An antibody Fv against a DUF86 domain-containing protein

The starting design was an antibody Fv set against a largely helical face of a DUF86 domain-containing protein from Cellulomonadaceae. The target sequence may represent one domain of that protein. Every structure here, and every gain, loss or lack of change in binding, was computed rather than measured.

Target: MQRDRLFVTGMVDACVRIVHLTDGRDVTELERTPTEREALLWNFTVPGEAANQVSDDLRAAHPDVPWRHATSLRNRIVHGYWAIELDVLVSTARQVVPDMLERLRRAFAALDR

Starting design: VH: EVQLVESGGGLVQPGKSLKLSCEASGFLFEYYEMHWVRQAPGRGLESVAYISPRSRTTKYADAVKGRFTVSRDNAKNLLFLQMNILKSEDTAMYYCARLTFSSSYWGQGTMVTVSS VL: DIQMTQSPSSLPASLGDRVTINCQASQDIGGNLNWYQQKPGKAPKLLIYYTSNLADGVPSRFSGSGSGRDSSFTISSLESEDIGSYYCQQLYSLFVTFGPGTKLEIK

Predicted starting complex, target first:
């Protein structure tokens, strides 16, 4: 329970940073801004690590959170970061992460109760 | 539940201005990119404007560049479309939309009619 | 902007028919393509996302496929409730664009 709160908090914070780092930036712009690109890569690993560490009970209670997608993306980054397609990261940040953030905030609220 | 409610449409003369509003509720508005999409009577969907979650980037259809401005107030959950130098071809139903990878939410639309 | 085309523009069909609508982008968009259904007087409804995934609550008779620039949308057996207009949409760029639409009618 306390470990789950820690991991969900870390996931929420990383998702917020991902949205801010990608705000209206496309692949071309991120290719030219290596500090932002590397920060983006790091922040995608945080939810993936946390998704591996949360309890099975938490995952079962919140199946709408894309736990497997986060883990899979983290594994691709860790094992082959030079091969990661930046357009996948940008599209995930724009199209998946906002919904994930909403779902994680609901999971966090449930843990406090 | 996600709700988007447009307002501000009406009948206007060519060359005049109109400002549309969209009130968002039921989601964390400040984390989503937002869109204005229009549909002329009997016609297809046409994307009009895009704005990033924190307003860093806006994009426009070629037909409206220089005339329309999209903006947002994240503290009030409001999306705006300022439409200047209106033309008859701008006559359409205007929708506020949240368009993501696996979901879409649309308002009911607000009708803009540009006629002499 | 990424330009989208659709064919056919109008599609008369009989109940029970298999219908297919095609969509082409002006460039490779990967799988960043969605399909919408619109009923008269209503906002569009998402049916298919990322080329081939059914949106929640969408019947299994709807399907999508494609790659690169080319995509298709299929209704395996047309039902009366499927009448309406269908649009493809790319989400590859920040500025999304729609196909011109296909009006599906009972003949």
């Amino acid at each position: 329970m306390q470990r789950d709160r820690l991991f969900v908090t870390g996931m929420v914070d990383a998702c917020v940073r991902i949205v801010h780092l990608t705000d209206g930036r496309d692949v071309t712009e991120l290719e030219r801004t290596p500090t932002e690109r590397e920060a983006l890569l790091w922040n995608f690993t945080v939810p993936g690590e946390a998704a591996n560490q949360v309890s099975d009970d938490l995952r079962a209670a919140h199946p709408d959170v894309p736990w497997r997608h986060a883990t899979s993306l983290r594994n691709r980054i860790v094992h082959g970061y030079w091969a990661i397609e930046l357009d996948v990261l940008v599209s995930t940040a724009r199209q998946v992460v906002p919904d994930m953030l909403e779902r994680l905030r609901r999971a966090f609220a449930a843990l406090d109760r | 539940e996600v709700q988007l409610v447009e307002s501000g449409g009406g009948l206007v003369q060519p060359g005049k201005s109109l400002k549309l509003s969209c009130e968002a509720s039921g989601f964390l508005f400040e984390y989503y990119e937002m869109h204005w999409v229009r549909q002329a009577p009997g016609r297809g969907l046409e994307s009009v404007a895009y704005i990033s979650p924190r307003s860093r980037t806006t994009k426009y259809a070629d037909a409206v560049k220089g005339r329309f401005t999209v903006s947002r107030d994240n503290a009030k959950n409001l999306l705006f479309l300022q439409m200047n130098i209106l033309k008859s071809e701008d006559t359409a139903m205007y929708y506020c939309a949240r368009l993501t990878f696996s979901s879409s939410y649309w308002g009911q639309g607000t009708m803009v009619t540009v006629s002499s | 902007d990424i330009q989208m085309t659709q064919s056919p523009s109008s599609l008369p069909a009989s109940l029970g028919d298999r219908v297919t609508i095609n969509c082409q982008a002006s460039q490779d968009i990967g799988g960043n393509l969605n399909w919408y259904q619109q009923k008269p007087g209503k906002a569009p409804k998402l049916l298919i996302y990322y080329t081939s995934n059914l949106a929640d609550g969408v019947p299994s008779r709807f399907s999508g496929s494609g790659s690169g620039r080319d995509s298709s949308f299929t209704i395996s057996s047309l039902e009366s409730e499927d009448i309406g207009s269908y649009y493809c949409q790319q989400l590859y760029s920040l500025f999304v664009t729609f196909g011109p639409g296909t009006k599906l009618e009972i003949k």

The prefixes H: and L: mark the binder's heavy and light chains, and residues without a prefix belong to the target. Numbering runs sequentially along each chain.

CDR-H1 lay against the helices, with H:Y31 on V16, V19 and L101, H:Y32 on P98, D99 and E102, and H:L28 on E102 and R105. H:E33 formed a salt bridge with R94. CDR-H2 gathered around the target loop at D23, G24 and R25, reaching V19, H20 and E29 on either side. In CDR-H3, H:R98 paired with D99 and H:F101 rested on Q95, while CDR-L3 met G24 and R94. Each mutant was built on the working design, meaning the best design up to that point, and compared with it.

1. H:S52K replaced a small CDR-H2 residue that lay against D23 and hydrogen-bonded to it. There was reason to expect that the mutation made binding much weaker, and it was dropped. The mutant could not be placed on the target with confidence. Lysine might seem a natural partner for aspartate, but its long side chain probably did not fit where the serine hydroxyl was already within reach.

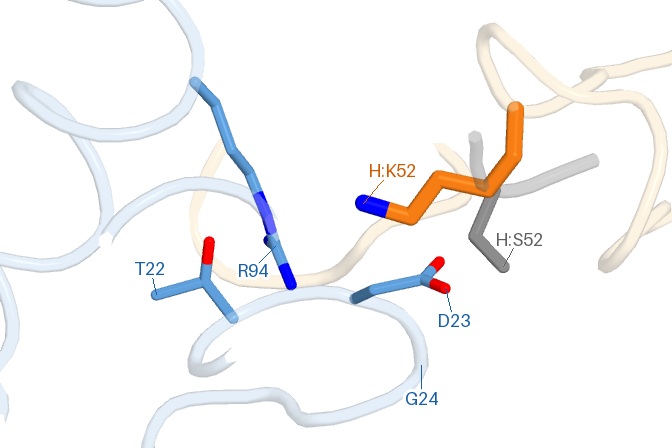
H:S52K beside T22, D23, G24 and R94, with the old side chain gray, the new one orange and the target's residues blue. The close-ups each come from a single predicted structure, whose polar contacts are dashed; only those that persist from model to model count as bonds in the text.

2. H:Y31E put an acid in place of the CDR-H1 ring that rested on V16, V19 and L101. The predicted change in binding was a large decrease, so tyrosine stayed. No reliable model of the complex emerged. These target residues form a hydrophobic patch, where a carboxylate would likely give up its water without finding a compensating partner.

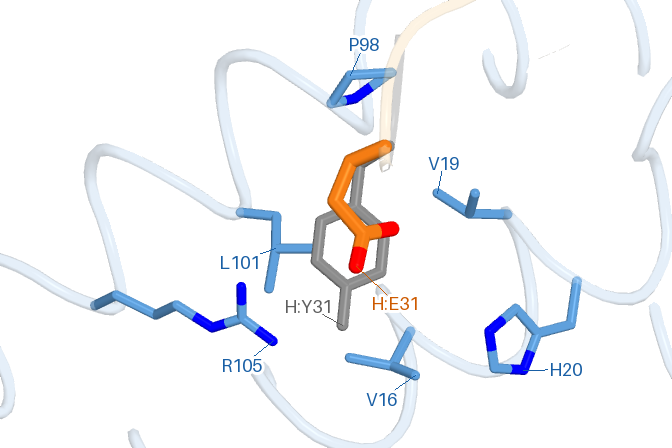
H:Y31E with V16, V19, H20, P98, L101 and R105 of the target.

3. H:Y31W offered the same patch of V16, V19 and L101 a larger aromatic ring. Were it adopted, the target would be expected to be held more weakly, and the working design was left alone. Tryptophan touched the same residues as tyrosine, so the contacts did not explain the loss. The patch may simply suit the size and shape of the smaller ring.

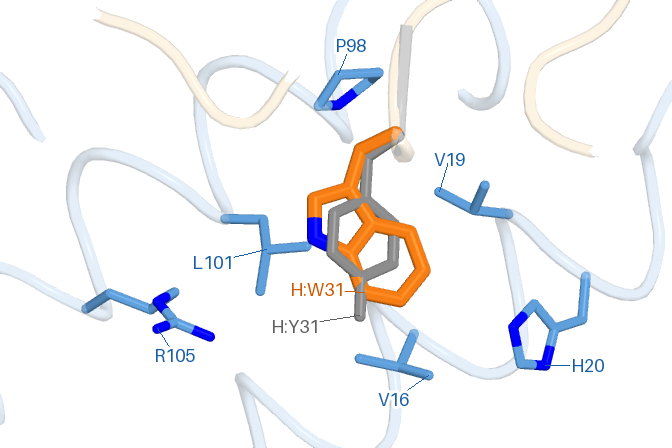
H:Y31W with V16, V19, H20, P98, L101 and R105 of the target.

4. H:Y50D+L:Y92V removed tyrosines from CDR-H2 and CDR-L3 that only grazed G24 and R94, respectively. Set against the working design, the mutant was predicted to bind more weakly and was discarded. H:D50 made no lasting contact, while the backbone of L:V92 hydrogen-bonded to R94. Elsewhere, H:T100 gained a hydrogen bond to D99, H:F101 switched its backbone bond to the main chain of Q95, and H:R56 stopped leaning on R25. The rings may have supported the binder's own loops, but the loss could not be assigned to either mutation.

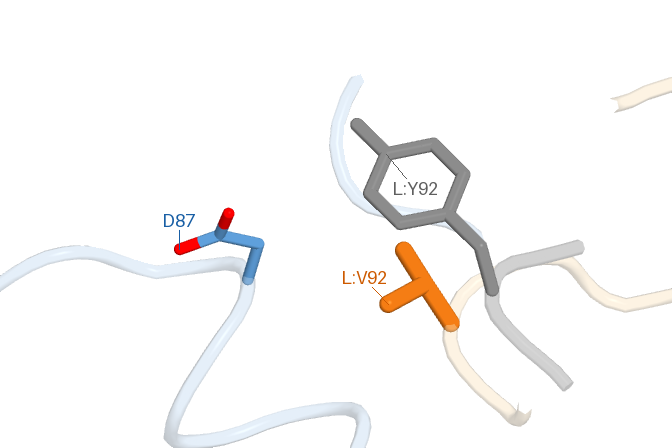
L:Y92V with D87 of the target.

5. H:T100D introduced a negative charge in CDR-H3, where threonine had lightly brushed Q95 and D99. Predicted binding went down sharply, and the mutation was not kept. The mutant had no dependable binding pose. Repulsion from D99 was a plausible cause, since a residue that makes little contact can still sit within range of a neighbor's charge.

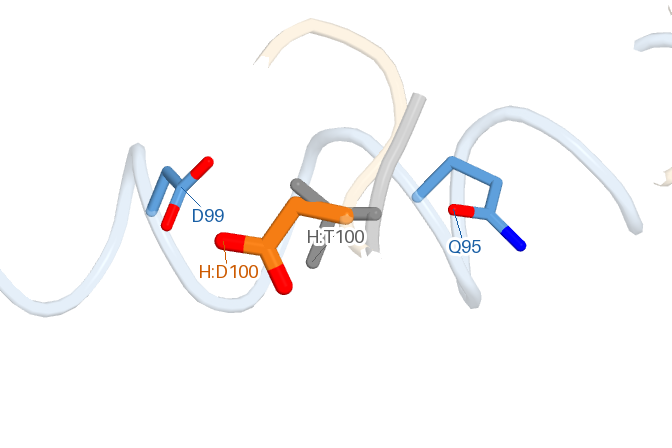
H:T100D, laid onto the earlier design's pose, with Q95 and D99 of the target.

6. H:E33Q+H:T100Q neutralized the CDR-H1 glutamate that paired with R94 and lengthened the CDR-H3 residue that skimmed Q95 and D99. There was reason to expect that the pair made binding much stronger, and this mutant became the working design. H:Q100 hydrogen-bonded to the backbone of Q95, while H:Q33 made only faint contact with R94 and Q95. The salt bridge was gone, as were the contact of H:L28 with R105 and the backbone bond from L:S93 to R94. A salt bridge does not always repay the cost of stripping water from its charges, and one acid fewer may have suited this rather acidic face. This comparison alone could not divide the credit.

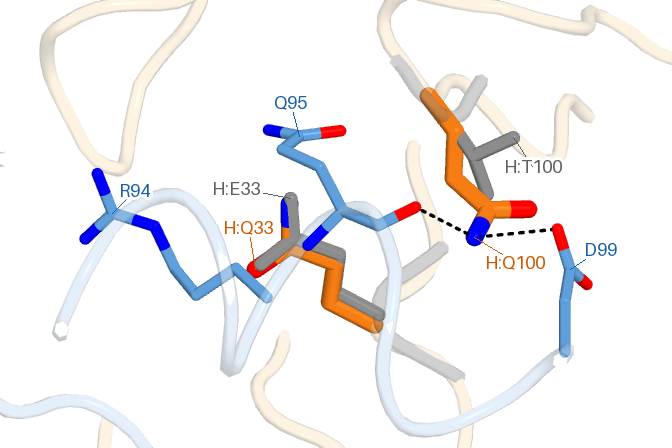
H:E33Q+H:T100Q with R94, Q95 and D99 of the target.

7. H:R56K+L:L94H changed both sides of the target loop. In CDR-H2, H:R56 had lain along D23 and the like-charged R25, bonded to D23 through its backbone and formed a salt bridge with E29. In CDR-L3, L:L94 had covered G24 and R94. The computed effect on binding was a large decrease, and neither mutation was retained. H:K56 kept its contacts with D23 but lost R25 and E29, while L:H94 hydrogen-bonded to R94 and left G24. H:S52, H:R54 and H:T57 also packed less against the loop, although H:L28 and H:Y32 gained contact with R105 and D99. A looser grip on the loop probably outweighed those gains, and either mutation could have caused it.

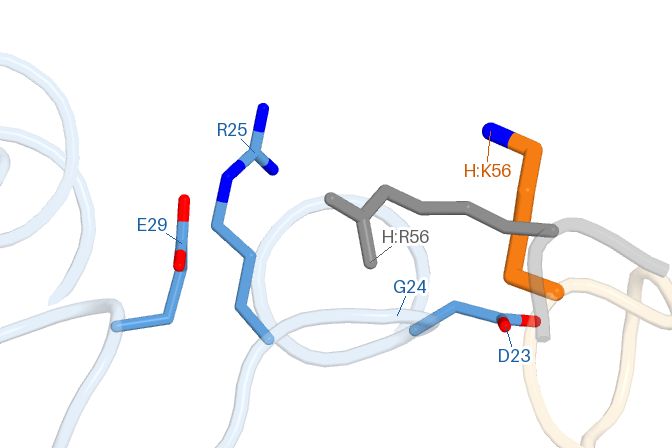
H:R56K with D23, G24, R25 and E29 of the target.

8. H:S104T added a methyl group to a CDR-H3 residue with no persistent target contact. With this mutation adopted, the target was predicted to be held more tightly, so it joined H:E33Q+H:T100Q in the working design. The threonine also stayed clear of the target, but neighboring H:S103 gained a hydrogen bond to D99, and L:L94 came to rest on D26. The effect appeared indirect, perhaps because the branched side chain steadied CDR-H3 in a useful shape.

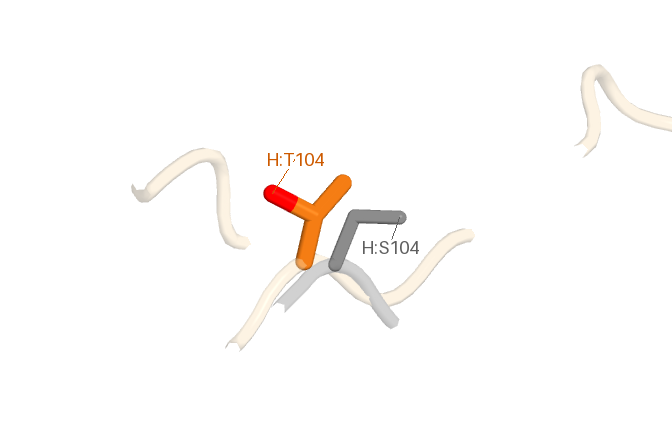
H:S104T, with no target residue close enough to be drawn.

9. H:P53V exchanged the CDR-H2 proline that sat on V19 for another small nonpolar residue. Mutant and working design were predicted to bind about equally, and proline was kept. Valine still touched V19, and its backbone hydrogen-bonded to D23, plausibly through the amide hydrogen that proline lacks. Meanwhile H:R56 traded its backbone bond to D23 for a bond to the main chain of G24, and H:R54 packed less on D23. The gains and losses seemed to cancel.

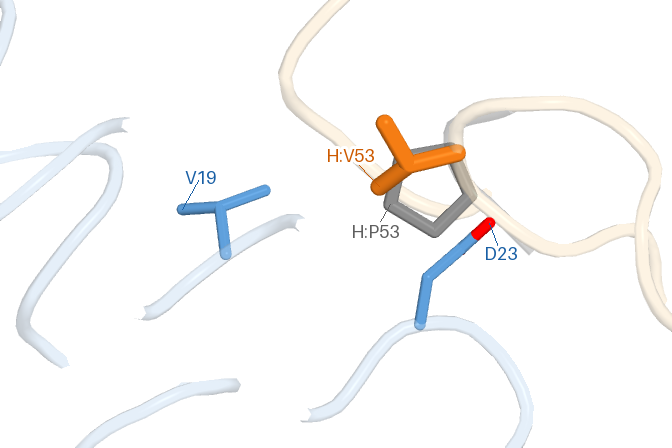
H:P53V with V19 and D23 of the target.

10. H:Q100T restored the original threonine in place of the glutamine that bonded to the backbone of Q95. Predicted binding stayed about where it was, and glutamine remained. Threonine packed against Q95, which lost its bond to the backbone of H:F101 and gained one to that of L:L91. H:L28 also regained R105. Since either neutral residue served here, H:E33Q was probably the main source of the gain in mutant 6, with the caveat that H:S104T was now present too.

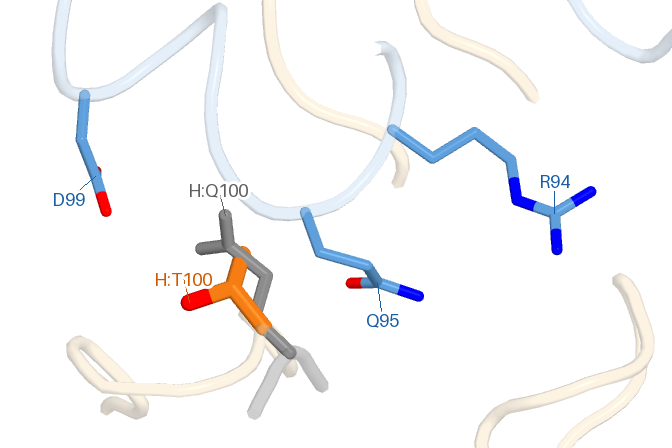
H:Q100T with R94, Q95 and D99 of the target.

11. H:R54N+H:R56W replaced both CDR-H2 arginines. H:R54 had packed and hydrogen-bonded against H20 and D23, and H:R56 had spanned D23, R25 and E29. There was reason to expect weaker binding from the pair, which was set aside. H:N54 held on to D23 but no longer reached H20, H:W56 found no stable contact, and H:P53 shifted from V19 to D23. Losing both reach and positive charge beside an acidic loop was a likely cause, though the mutations could not be judged separately.

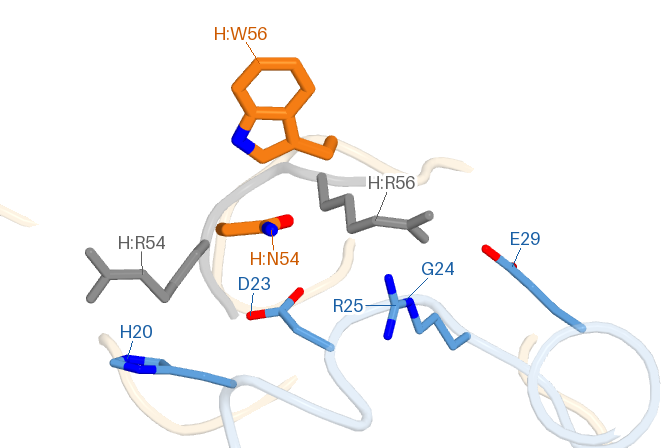
H:R54N+H:R56W with H20, D23, G24, R25 and E29 of the target.

12. H:S52V put a branched nonpolar group in place of the serine that touched and hydrogen-bonded to D23. The predicted change was a large decrease in binding, and serine was retained. No trustworthy pose was found. Valine is only modestly larger, but its side chain cannot bond to a carboxylate. Together with the lysine result, this suggested a tight site needing a residue both small and polar.

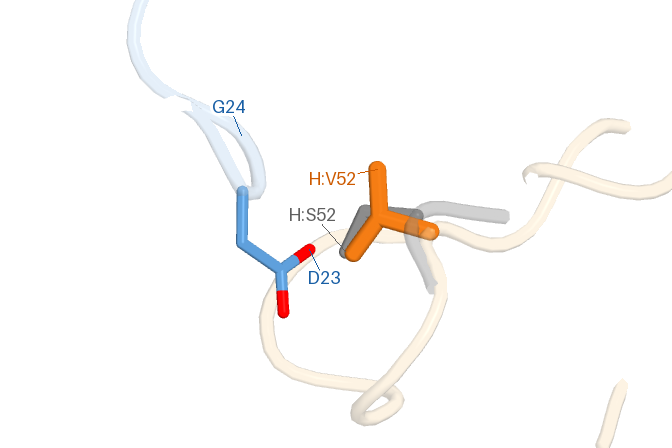
H:S52V with D23 and G24 of the target.

13. H:R56K+H:F101M changed the arginine that bridged to E29 beside D23 and R25, along with the CDR-H3 phenylalanine that lay on Q95 and bonded to it through the backbone. Were the pair adopted, the modelled hold on the target would be weaker, so it went no further. Methionine preserved the contacts with Q95, whereas H:K56 merely rested on D23. H:R54 packed less on D23 and L:L94 left D26, while H:P53 met D23 and H:Q100 bonded to the backbone of R94. As in mutant 7, lysine missed E29, which hinted that arginine's reach mattered beyond its charge, although H:R56K was not tested alone.

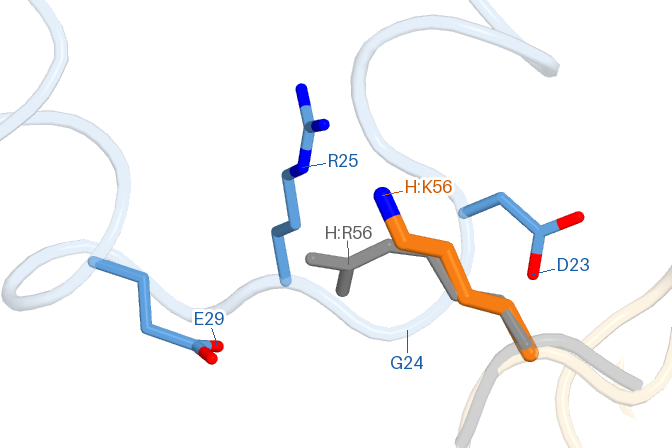
H:R56K with D23, G24, R25 and E29 of the target.

14. H:R54Y placed an aromatic ring where arginine had packed and hydrogen-bonded against H20 and D23. Compared with the working design, the mutant was predicted to bind about the same, and arginine stayed. Tyrosine lost the hydrogen bond to H20 but covered V19, H20 and D23 and kept the backbone bond to D23. H:Y31 moved from V19 toward P98. Positive charge therefore seemed dispensable here, provided the side chain covered enough surface.

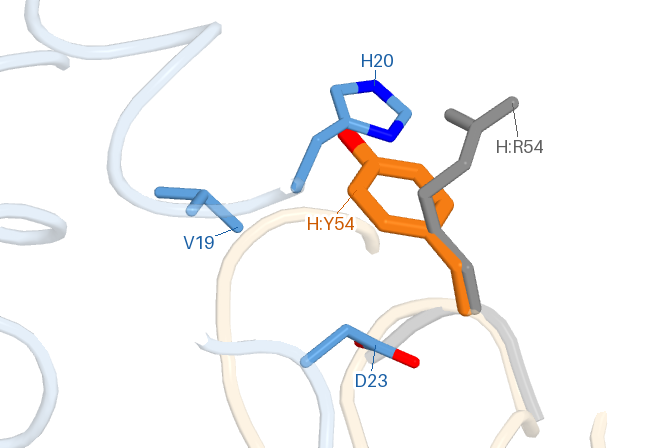
H:R54Y with V19, H20 and D23 of the target.

15. H:Y32H shrank the CDR-H1 ring that lay on P98 and E102 and hydrogen-bonded to D99 and to the backbone of P98 and D99. Predicted binding was essentially unmoved, and the mutation was not carried forward. Histidine kept the packing and bonded to E102 instead. Nearby bonds rearranged, with H:R56 turning from D23 to the backbone of G24, H:Q100 from Q95 to the backbone of R94, and L:L91 replacing H:F101 in bonding to Q95. Either polar ring could apparently find a partner on this helix.

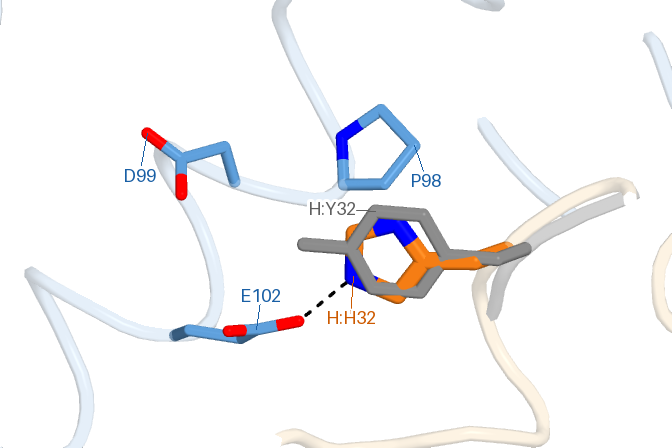
H:Y32H with P98, D99 and E102 of the target.

16. H:Y31S+H:R56Q shortened both the tyrosine on V16, V19 and L101 and the arginine along D23, R25 and E29. There was reason to expect much weaker binding, and the working design stood. H:S31 scarcely reached V19, P98 and L101, and H:Q56 only brushed D23. L:L94 also lost D26, while H:L28 met R105 and H:P53 met D23. Uncovering the hydrophobic patch and giving up the bridge to E29 could each have contributed.

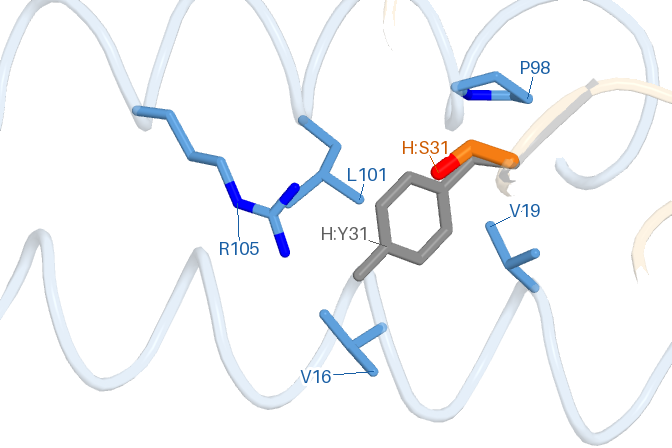
H:Y31S with V16, V19, P98, L101 and R105 of the target.

17. H:S52R brought a long basic side chain to the place where serine sat against D23 and hydrogen-bonded to it. The computed change in binding was a large decrease, and the mutation was rejected. The model gave no convincing placement on the target. Lysine, valine and arginine differ in chemistry but are all larger than serine, so lack of room was the simplest shared explanation.

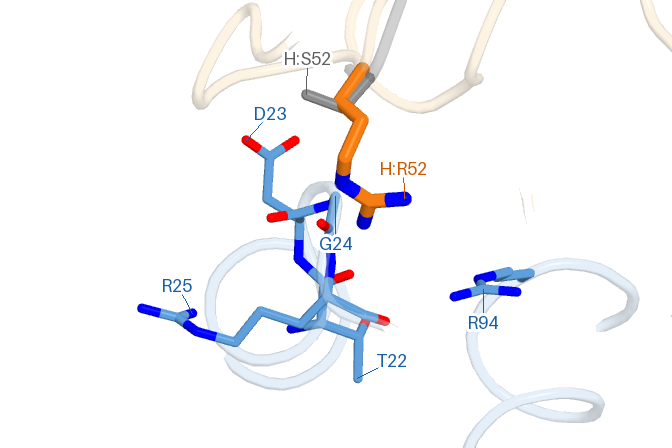
H:S52R, laid onto the earlier design's pose, with T22, D23, G24, R25 and R94 of the target.

The best design overall was mutant 8, carrying H:E33Q+H:T100Q+H:S104T. It was predicted to bind far more strongly than the starting design, and its interface was modelled with confidence, with H:Q33 resting against R94.

Final design: VH: EVQLVESGGGLVQPGKSLKLSCEASGFLFEYYQMHWVRQAPGRGLESVAYISPRSRTTKYADAVKGRFTVSRDNAKNLLFLQMNILKSEDTAMYYCARLQFSSTYWGQGTMVTVSS VL: DIQMTQSPSSLPASLGDRVTINCQASQDIGGNLNWYQQKPGKAPKLLIYYTSNLADGVPSRFSGSGSGRDSSFTISSLESEDIGSYYCQQLYSLFVTFGPGTKLEIK

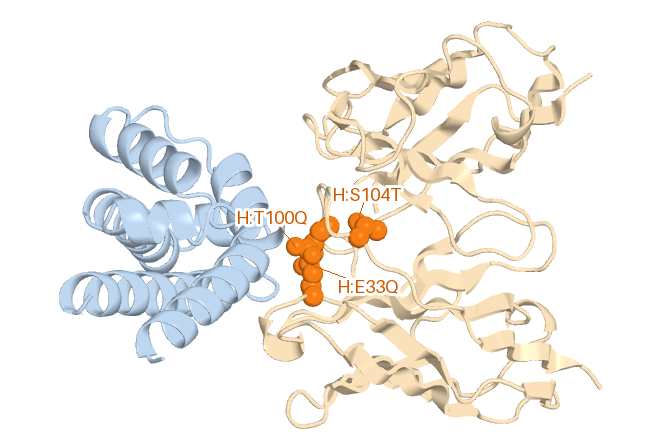
The whole final complex, with the target pale blue, the binder pale orange and the side chains that differ from the start shown as orange spheres.

The predictions favored a binder that covered the hydrophobic patch and fitted closely around the D23 loop. V16, V19 and L101 called for tyrosine at H:31, ahead of a larger ring or an acid. D23 called for the small hydroxyl of H:S52, with bulk best avoided even when it brought the opposite charge. Arginine at H:56, reaching E29, looked worth keeping, although it was only ever replaced alongside another mutation. There was more freedom at H:53 (proline or valine), H:54 (arginine or tyrosine) and H:32 (tyrosine or histidine).

Along R94, Q95 and D99, the predictions favored neutral polar side chains, with glutamine at H:33 and glutamine or threonine at H:100, where an acid was to be avoided. The salt bridge from H:R98 to D99 persisted but was never tested. Residues with little or no target contact also deserved care: threonine was preferred at H:104, and replacing H:Y50 and L:Y92 together lowered predicted binding.